Antibody variants against a Burkholderiales peptidase S24/S26A/S26B/S26C domain-containing protein

Target sequence: MVFKHMEAVPMLNKYEGLNLPIVQACQNAANSVPVIDLKFAAKQFSNYQQADTFDHVVLPAHLHASEGYFVARVEGDSMNKRIPPGAWCLFHFNPQGTRNGKIVVVQHRRISDPELGGQYTIKRYKSEKHFGENGVVNSVIVLKPESTNDKHEAIVLSAEDADEMLVVAEFLTVI

Starting antibody Fv, with heavy (HC) and light (LC) chains each numbered sequentially: VH: EVQLVESGGGLIQPGGSLRLSCAASGLLVSKKYMHWVRQAPGKGLEWVSVLSDKGESNYADSVKGRFTISRNNSKNTLYLQMNSLRAEDTAIYYCAREKNFSLSSWGQGTLVTVSS VL: DIQMTQSPSSVSASVGDRVTITCRASQGIFVNLAWYQQKPGKAPQLLIYAASDLESGVPPRFSGSGSGTDFTLTITSLQPEDFASYYCQQSFNTNRFTFGGGTKVEIK

A model of the two together, with the target as the first chain:
């Protein structure tokens, strides 16, 4: 259902800093994507049975909505050299192709990240290969912060630790 | 290579108890999330329980209060203590090891039959 | 609990056919979805994790897609060894997994 007056209604402080048109999912606005709060991934999604109940945002004209795109706010400073704290960012679920060098949202049972909540974190993904004495290739995943704050440390995942990891989404840009 | 071998299944009367064992090799049960999953004859898969690397557990509602998941790290073995068994607990019980939030390695299962 | 609804419950197909199985979650689960194959009398085997990532050793004719609530497993050219039951499973509630009801792929 499309509500004529909802098309123009400003959203008071609910999406602080998101200076783009907010619409309801049922309006099926062109070039729009869901707005998701990653902090509430496990708790807030109890009502996600109605996927069209999430608000949507209309992307800027230079960006084009695609299946699996979503917008979420990054509140922490672990990536502040690329993502200002509090910035709204475009992400793509189920990243395609190589992950090396990309900024990703990762889930791991032993990661706690208040910036995204729960067991999710956002970092630069680096896959490093090491040759042993007999030519055996070993892969190590390094999840690197890009921050002016020295307290953030890289997360180094051995082959065993990488087996506990799940790459949820790829960061595309700040909006 | 990861191998999981379940044992301890059998025929038991309603109200009885059994302890299932899952002997592991190729991994340390103390360092992994380990699960029990069951499958009633001719039916689909039903998740039963999980034990975390820190020893925390959770259960499906259908078994909570009756089943207890545990492990013995020195024997590298996972257990499922099943008490107050009911006819609807009749199933093949699988242990499974979690990887990437998925059940990547499974045993071949052990049959539990609950019948008078 | 997060309910997982698979469809169809069964499908009859021939070798070489394209088979599509769907799984719908009762709430959003991001990409926390796995697909399993189970042959008669055998334990399940993991095919796909994280909605679209193939487990090691799985043939490339298997693919997964989707995010949120709607997910698809596709077999692009059915082989004789693919006649089996298939299950989806959510891990969004990381302490409480649930499975779909299963889809049996049968010879036509």
């Amino acid at each position: 259902m499309v509500f004529k007056h909802m098309e123009a209604v400003p959203m008071l402080n609910k999406y602080e800093g998101l200076n783009l048109p907010i619409v309801q999912a049922c309006q099926n606005a062109a070039n729009s994507v869901p707005v998701i709060d990653l902090k509430f991934a496990a708790k807030q999604f109890s009502n996600y049975q109605q996927a069209d109940t999430f608000d949507h945002v209309v992307l800027p004209a230079h960006l084009h909505a695609s299946e699996g795109y979503f917008v979420a706010r990054v509140e922490g400073d672990s990536m502040n050299k690329r993502i200002p704290p509090g910035a709204w960012c475009l992400f793509h679920f189920n990243p395609q192709g190589t992950r090396n060098g990309k900024i990703v949202v990762v889930q791991h049972r032993r990661i706690s990240d208040p910036e995204l909540g729960g067991q999710y974190t956002i970092k630069r993904y680096k896959s490093e290969k090491h040759f042993g004495e007999n030519g055996v290739v070993n892969s190590v995943i390094v999840l690197k912060p890009e921050s002016t704050n020295d307290k953030h440390e890289a997360i180094v995942l051995s082959a065993e630790d990488a087996d506990e990891m799940l790459v949820v989404a790829e960061f595309l840009t700040v909006i | 290579e990861v191998q999981l071998v379940e044992s301890g299944g059998g025929l038991i009367q309603p109200g009885g108890s059994l302890r299932l064992s899952c002997a592991a090799s190729g991994l340390l049960v103390s360092k992994k999330y380990m699960h029990w999953v069951r499958q009633a004859p001719g039916k689909g898969l039903e998740w039963v329980s999980v034990l975390s690397d820190k020893g925390e557990s959770n259960y499906a509602d259908s078994v909570k209060g009756r089943f207890t998941i545990s492990r013995n790290n020195s024997k590298n073995t996972l257990y499922l203590q099943m008490n107050s068994l009911r006819a609807e607990d009749t199933a093949i019980y699988y242990c499974a090891r979690e990887k990437n939030f998925s059940l990547s390695s499974w045993g071949q299962g052990t049959l539990v039959t609950v019948s008078s | 609990d997060i309910q997982m609804t698979q469809s169809p419950s069964s499908v009859s197909a021939s070798v070489g056919d394209r088979v599509t199985i769907t799984c719908r979650a009762s709430q959003g689960i991001f990409v926390n979805l796995a697909w399993y194959q189970q042959k008669p009398g055998k334990a399940p085997q993991l095919l796909i994790y994280a909605a679209s990532d193939l487990e090691s050793g799985v043939p490339p004719r298997f693919s997964g897609s989707g995010s949120g609530t709607d997910f698809t497993l596709t077999i692009t050219s059915l082989q004789p060894e693919d006649f089996a039951s298939y299950y989806c499973q959510q891990s969004f509630n990381t302490n409480r997994f649930t499975f779909g009801g299963g889809t049996k792929v049968e010879i036509k």

All structures and binding outcomes here were predicted by computer, not measured at the bench.

1. We began with LC F30M. LC Phe30 lay against a largely hydrophobic target patch: Ile36, Leu38, Ala41, Phe45, Phe93, Tyr120 and Val168. Against the starting design, the variant won on predicted affinity and was carried forward. The methionine touched only Leu38 and Phe93, so contacts alone did not explain the gain; perhaps its flexibility helped.

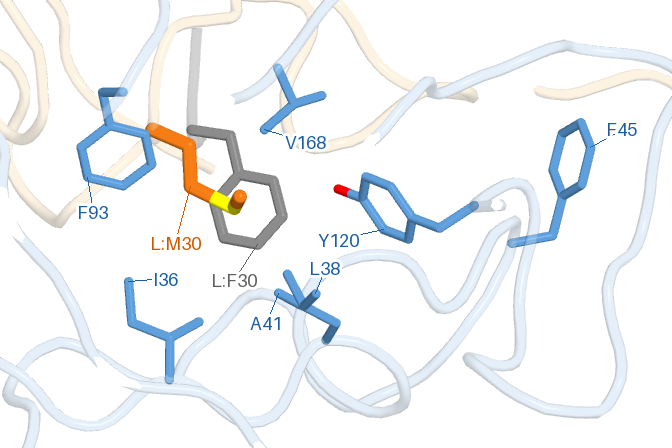
LC F30M near target Leu38, Phe93 and Tyr120, with the old side chain gray, the new one orange and target residues blue. Only one of the repeated predictions is pictured each time, with dashes for its possible hydrogen bonds; a bond that most other predictions lack is treated as absent in the text.

2. Next came HC K99E, HC N100F and LC F97V. HC Lys99 rested on target Asp163, HC Asn100 hydrogen-bonded to the backbone there, and LC Phe97 grazed target Arg109. What these swaps did, basically, was sharply reduce predicted binding. No reliable pose emerged. Glutamate beside aspartate may have been repelled, though any of the swaps could have been responsible.

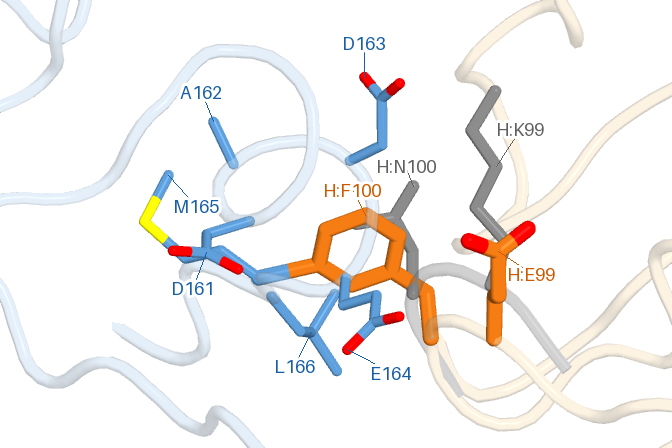
HC N100F and K99E beside target Asp163, Glu164 and Met165.

3. This trial paired HC K99R, facing target Asp163, with HC F101Y, where phenylalanine contacted target Gln107, His108, Arg109, Met165 and Leu166. In terms of binding, the pair presumably made the antibody far inferior to the best design so far. Arginine formed a salt bridge with Asp163 and tyrosine bonded to Arg109's backbone. However, packing on His108 and Met165 disappeared, as did HC Lys32's bridge to target Glu164, possibly outweighing those gains.

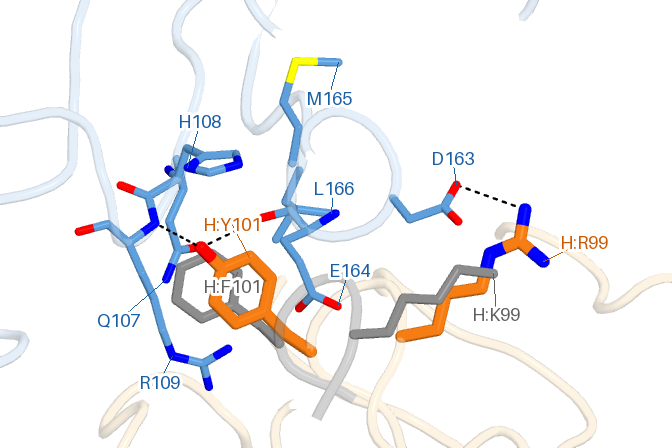
HC F101Y and K99R with target His108, Arg109 and Asp163.

4. LC V31H replaced a valine nestled against target Phe93, Asn94 and Val168. The variant was expected to show much weaker binding than the best design so far. Histidine kept only Phe93, the pose shifted, and LC Asp53 lost its salt bridge to target Arg99. The larger, polar ring probably fitted this spot poorly.

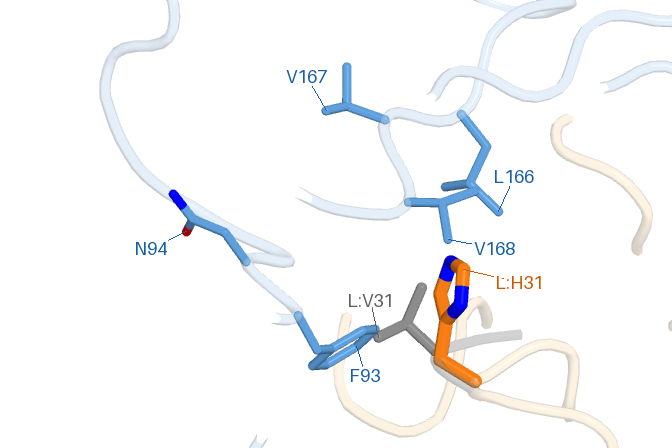
LC V31H beside target Phe93, Asn94 and Val168.

5. HC Y33V changed a tyrosine lying against target Arg109. Against the best design so far, it lost heavily on predicted affinity. Valine still touched Arg109, and contacts appeared elsewhere, but the bridge from LC Asp53 to target Arg99 broke. An aromatic face may suit arginine's flat, charged end better than valine does.

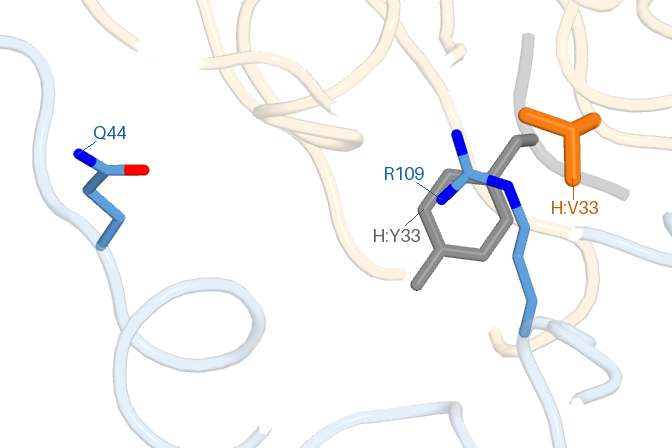
HC Y33V near target Arg109 and Gln44.

6. We then combined HC N100M, LC M30F and LC A50Q. The old residues respectively bonded to the target backbone around Asp163, touched target Leu38 and Phe93, and sat on target Leu166. Together, the swaps greatly reduced modelled binding. All the new side chains found contacts, but the backbone bonds at HC 100 vanished, along with LC Asn32's bond to target Gln107. The added bulk may have disturbed the fit.

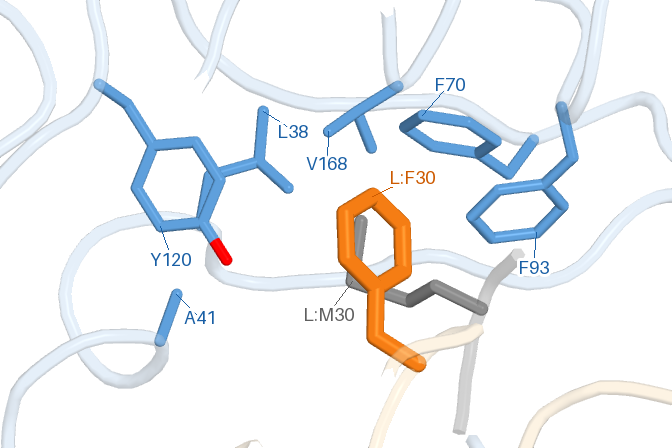
LC M30F among target Leu38, Phe70, Phe93 and Val168.

7. LC N32E replaced an asparagine hydrogen-bonded to target Gln107. In predicted binding, this left the antibody far inferior to the best design so far. The model could not place it with confidence. A carboxylate cannot donate hydrogen bonds and may have been costly to bury near target Leu166 and Val168.

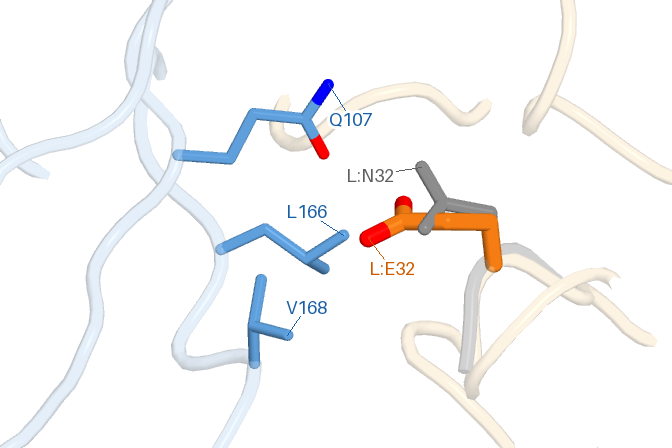
LC N32E, laid onto the earlier design's pose, near target Gln107, Leu166 and Val168.

8. HC K32Y and HC N100A came together. The lysine bridged to target Glu164, and the asparagine bonded to the backbone of target Ala162, Asp163 and Met165. The variant was predicted to bind more strongly and became the best design so far. Both new residues packed against Glu164, and alanine made a backbone-to-backbone hydrogen bond with it. A small side chain may have let the loop settle closer, but neither swap was tested alone.

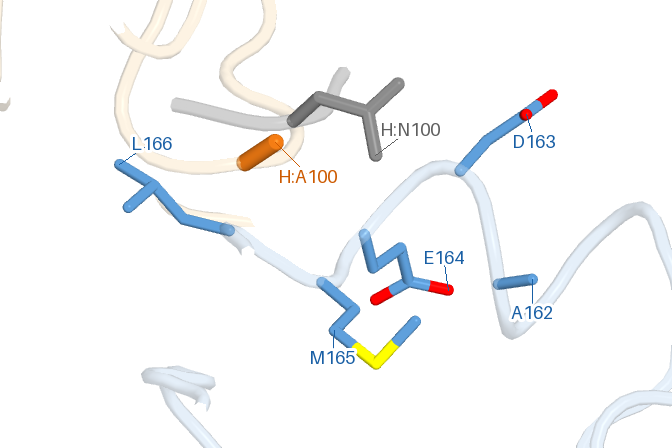
HC N100A beside target Asp163, Glu164 and Met165.

9. Next were LC G28V, N93K and T94R. The glycine brushed target Asp52 and Phe54, the asparagine touched target Phe45, and the threonine made a backbone hydrogen bond with target Arg109. Against the best design so far, the variant lost badly on computed affinity. It had no dependable pose. Positive charges near Arg109, or the loss of glycine's flexibility, might have been the cause.

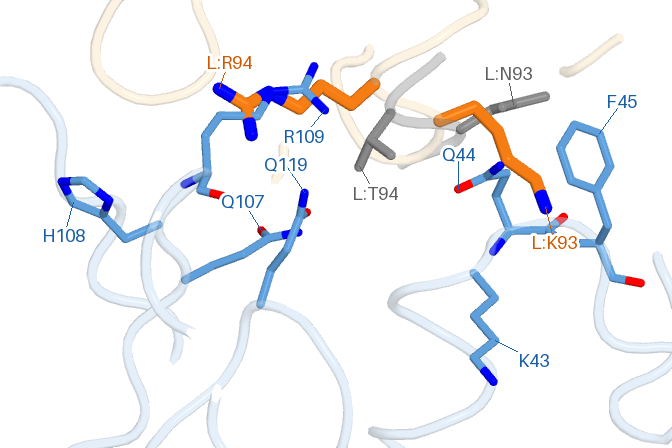
LC T94R and N93K, laid onto the earlier design's pose, near target Phe45 and Arg109.

10. LC T94P changed only that threonine bonded to target Arg109. What it did, basically, was leave predicted binding about as it was, and it was not kept. Proline preserved the backbone bond and added contact with target Phe45, suggesting that threonine's hydroxyl mattered little.

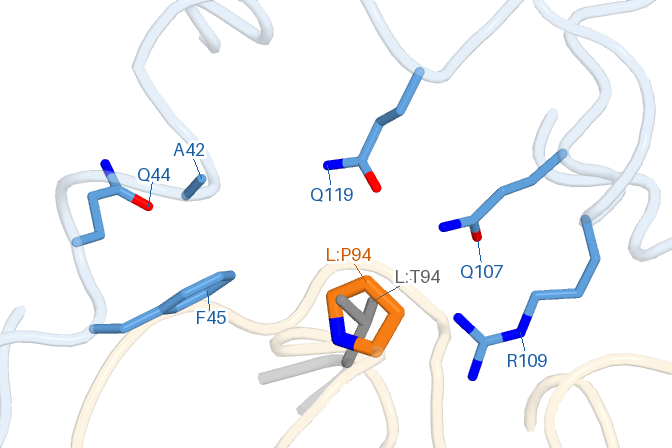
LC T94P with target Phe45 and Arg109.

11. This trial combined HC K31R, LC N32H and LC N93D. The lysine only skimmed target Arg110 and Glu164, LC Asn32 bonded to target Gln107, and LC Asn93 touched target Phe45. In terms of binding, the swaps presumably made the antibody superior to the best design so far, and all were kept. Arginine formed salt bridges with target Glu160, Asp161 and Glu164, despite the like charge of Arg110 nearby. Histidine bonded to target Gln107 and Tyr120 and packed on Leu166, while aspartate made no lasting contact. Arginine and histidine both plausibly contributed.

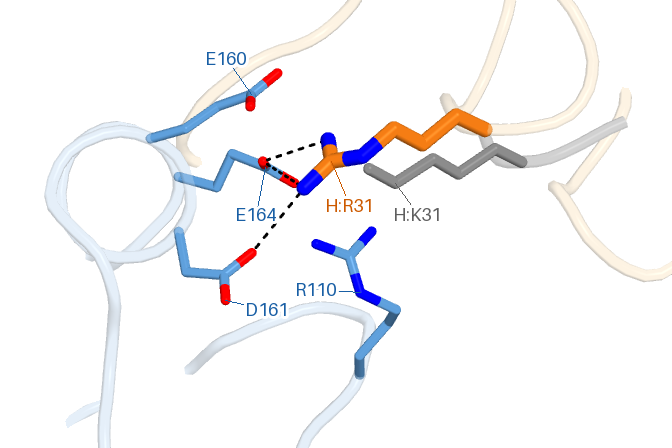
HC K31R among target Arg110, Glu160, Asp161 and Glu164.

12. HC R31K reverted the arginine at that acidic cluster, alongside LC A51N, where alanine hardly reached target Asn94. The variant was expected to bind more weakly than the best design so far. Asparagine gained a hydrogen bond to Asn94, but lysine bridged only to target Glu160. Arginine's broader charged group probably served the cluster better, although the second swap clouded the comparison.

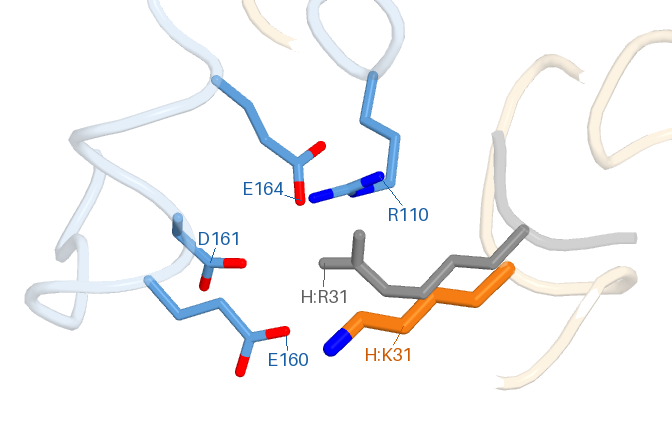
HC R31K with target Arg110, Glu160, Asp161 and Glu164.

13. We tried HC R31L, HC K99R and LC D53E. The old residues formed salt bridges with the target's acidic cluster, Asp163 and Arg99, respectively. Against the best design so far, the variant lost by a wide margin on predicted affinity. The bridges to Asp163 and Arg99 survived, but leucine left the cluster unpaired, a likely cost. The pose also moved, breaking hydrogen bonds to target Glu164 and Asn94.

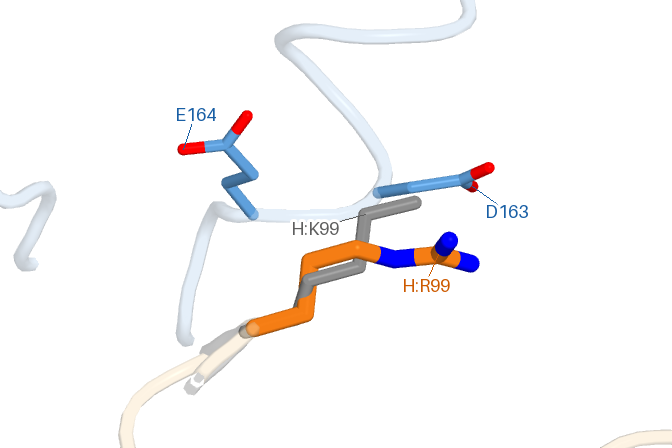
HC K99R beside target Asp163 and Glu164.

14. HC K99H replaced the lysine bridging to target Asp163, and LC V31L replaced the valine on target Phe93 and Val168. The pair sharply reduced modelled binding. Histidine traded the salt bridge for a bond to Asp163's backbone, and leucine left Phe93 for target Asn94 and Leu166. Backbone bonds from HC Ala100 and LC Ala50 also disappeared. Lost charge, extra bulk or both may have hurt.

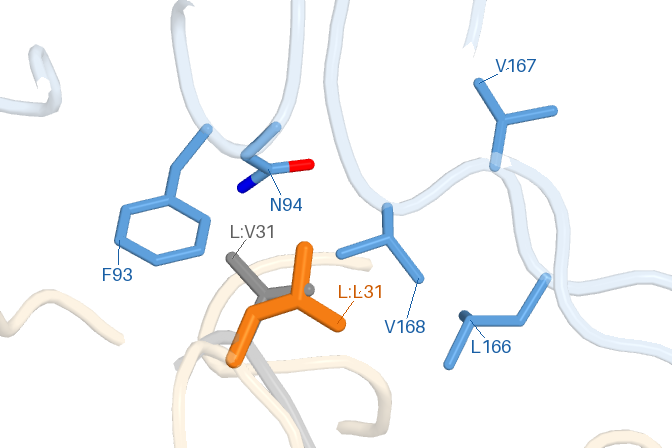
LC V31L among target Phe93, Asn94, Leu166 and Val168.

The overall best design came from trial 11 and carried HC K31R, K32Y and N100A with LC F30M, N32H and N93D. It had a confidently modelled interface and was predicted to bind far better than the start.

Final sequences: VH: EVQLVESGGGLIQPGGSLRLSCAASGLLVSRYYMHWVRQAPGKGLEWVSVLSDKGESNYADSVKGRFTISRNNSKNTLYLQMNSLRAEDTAIYYCAREKAFSLSSWGQGTLVTVSS VL: DIQMTQSPSSVSASVGDRVTITCRASQGIMVHLAWYQQKPGKAPQLLIYAASDLESGVPPRFSGSGSGTDFTLTITSLQPEDFASYYCQQSFDTNRFTFGGGTKVEIK

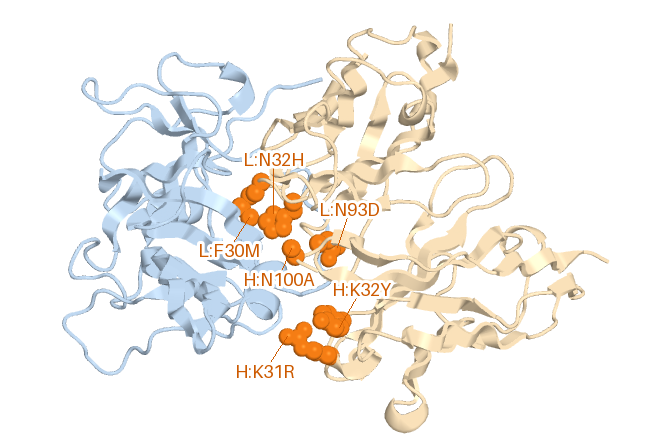
The final complex, with the target pale blue, the binder pale orange and side chains differing from the start as orange spheres.

So what did this target want? Along its acidic stretch from Glu160 to Glu164, the predictions favored arginine at HC 31 and lysine at HC 99, with tyrosine at HC 32 and a small residue at HC 100, though these were all judged in combinations. Around target Arg109, they favored keeping aromatic HC Tyr33 and Phe101, with HC Glu98 supplying the opposite charge and LC 94, threonine or proline, a backbone bond.

On the hydrophobic surface around target Phe93 and Val168, they favored flexible methionine at LC 30 and compact valine at LC 31. A neutral hydrogen-bond donor such as histidine at LC 32 suited target Gln107, and LC Asp53 paired with target Arg99.

The predictions argued most directly against glutamate at LC 32, histidine at LC 31 and valine at HC 33. More tentatively, they discouraged bulk at HC 100, replacing HC Lys99, and adding positive charges at LC 93 and 94.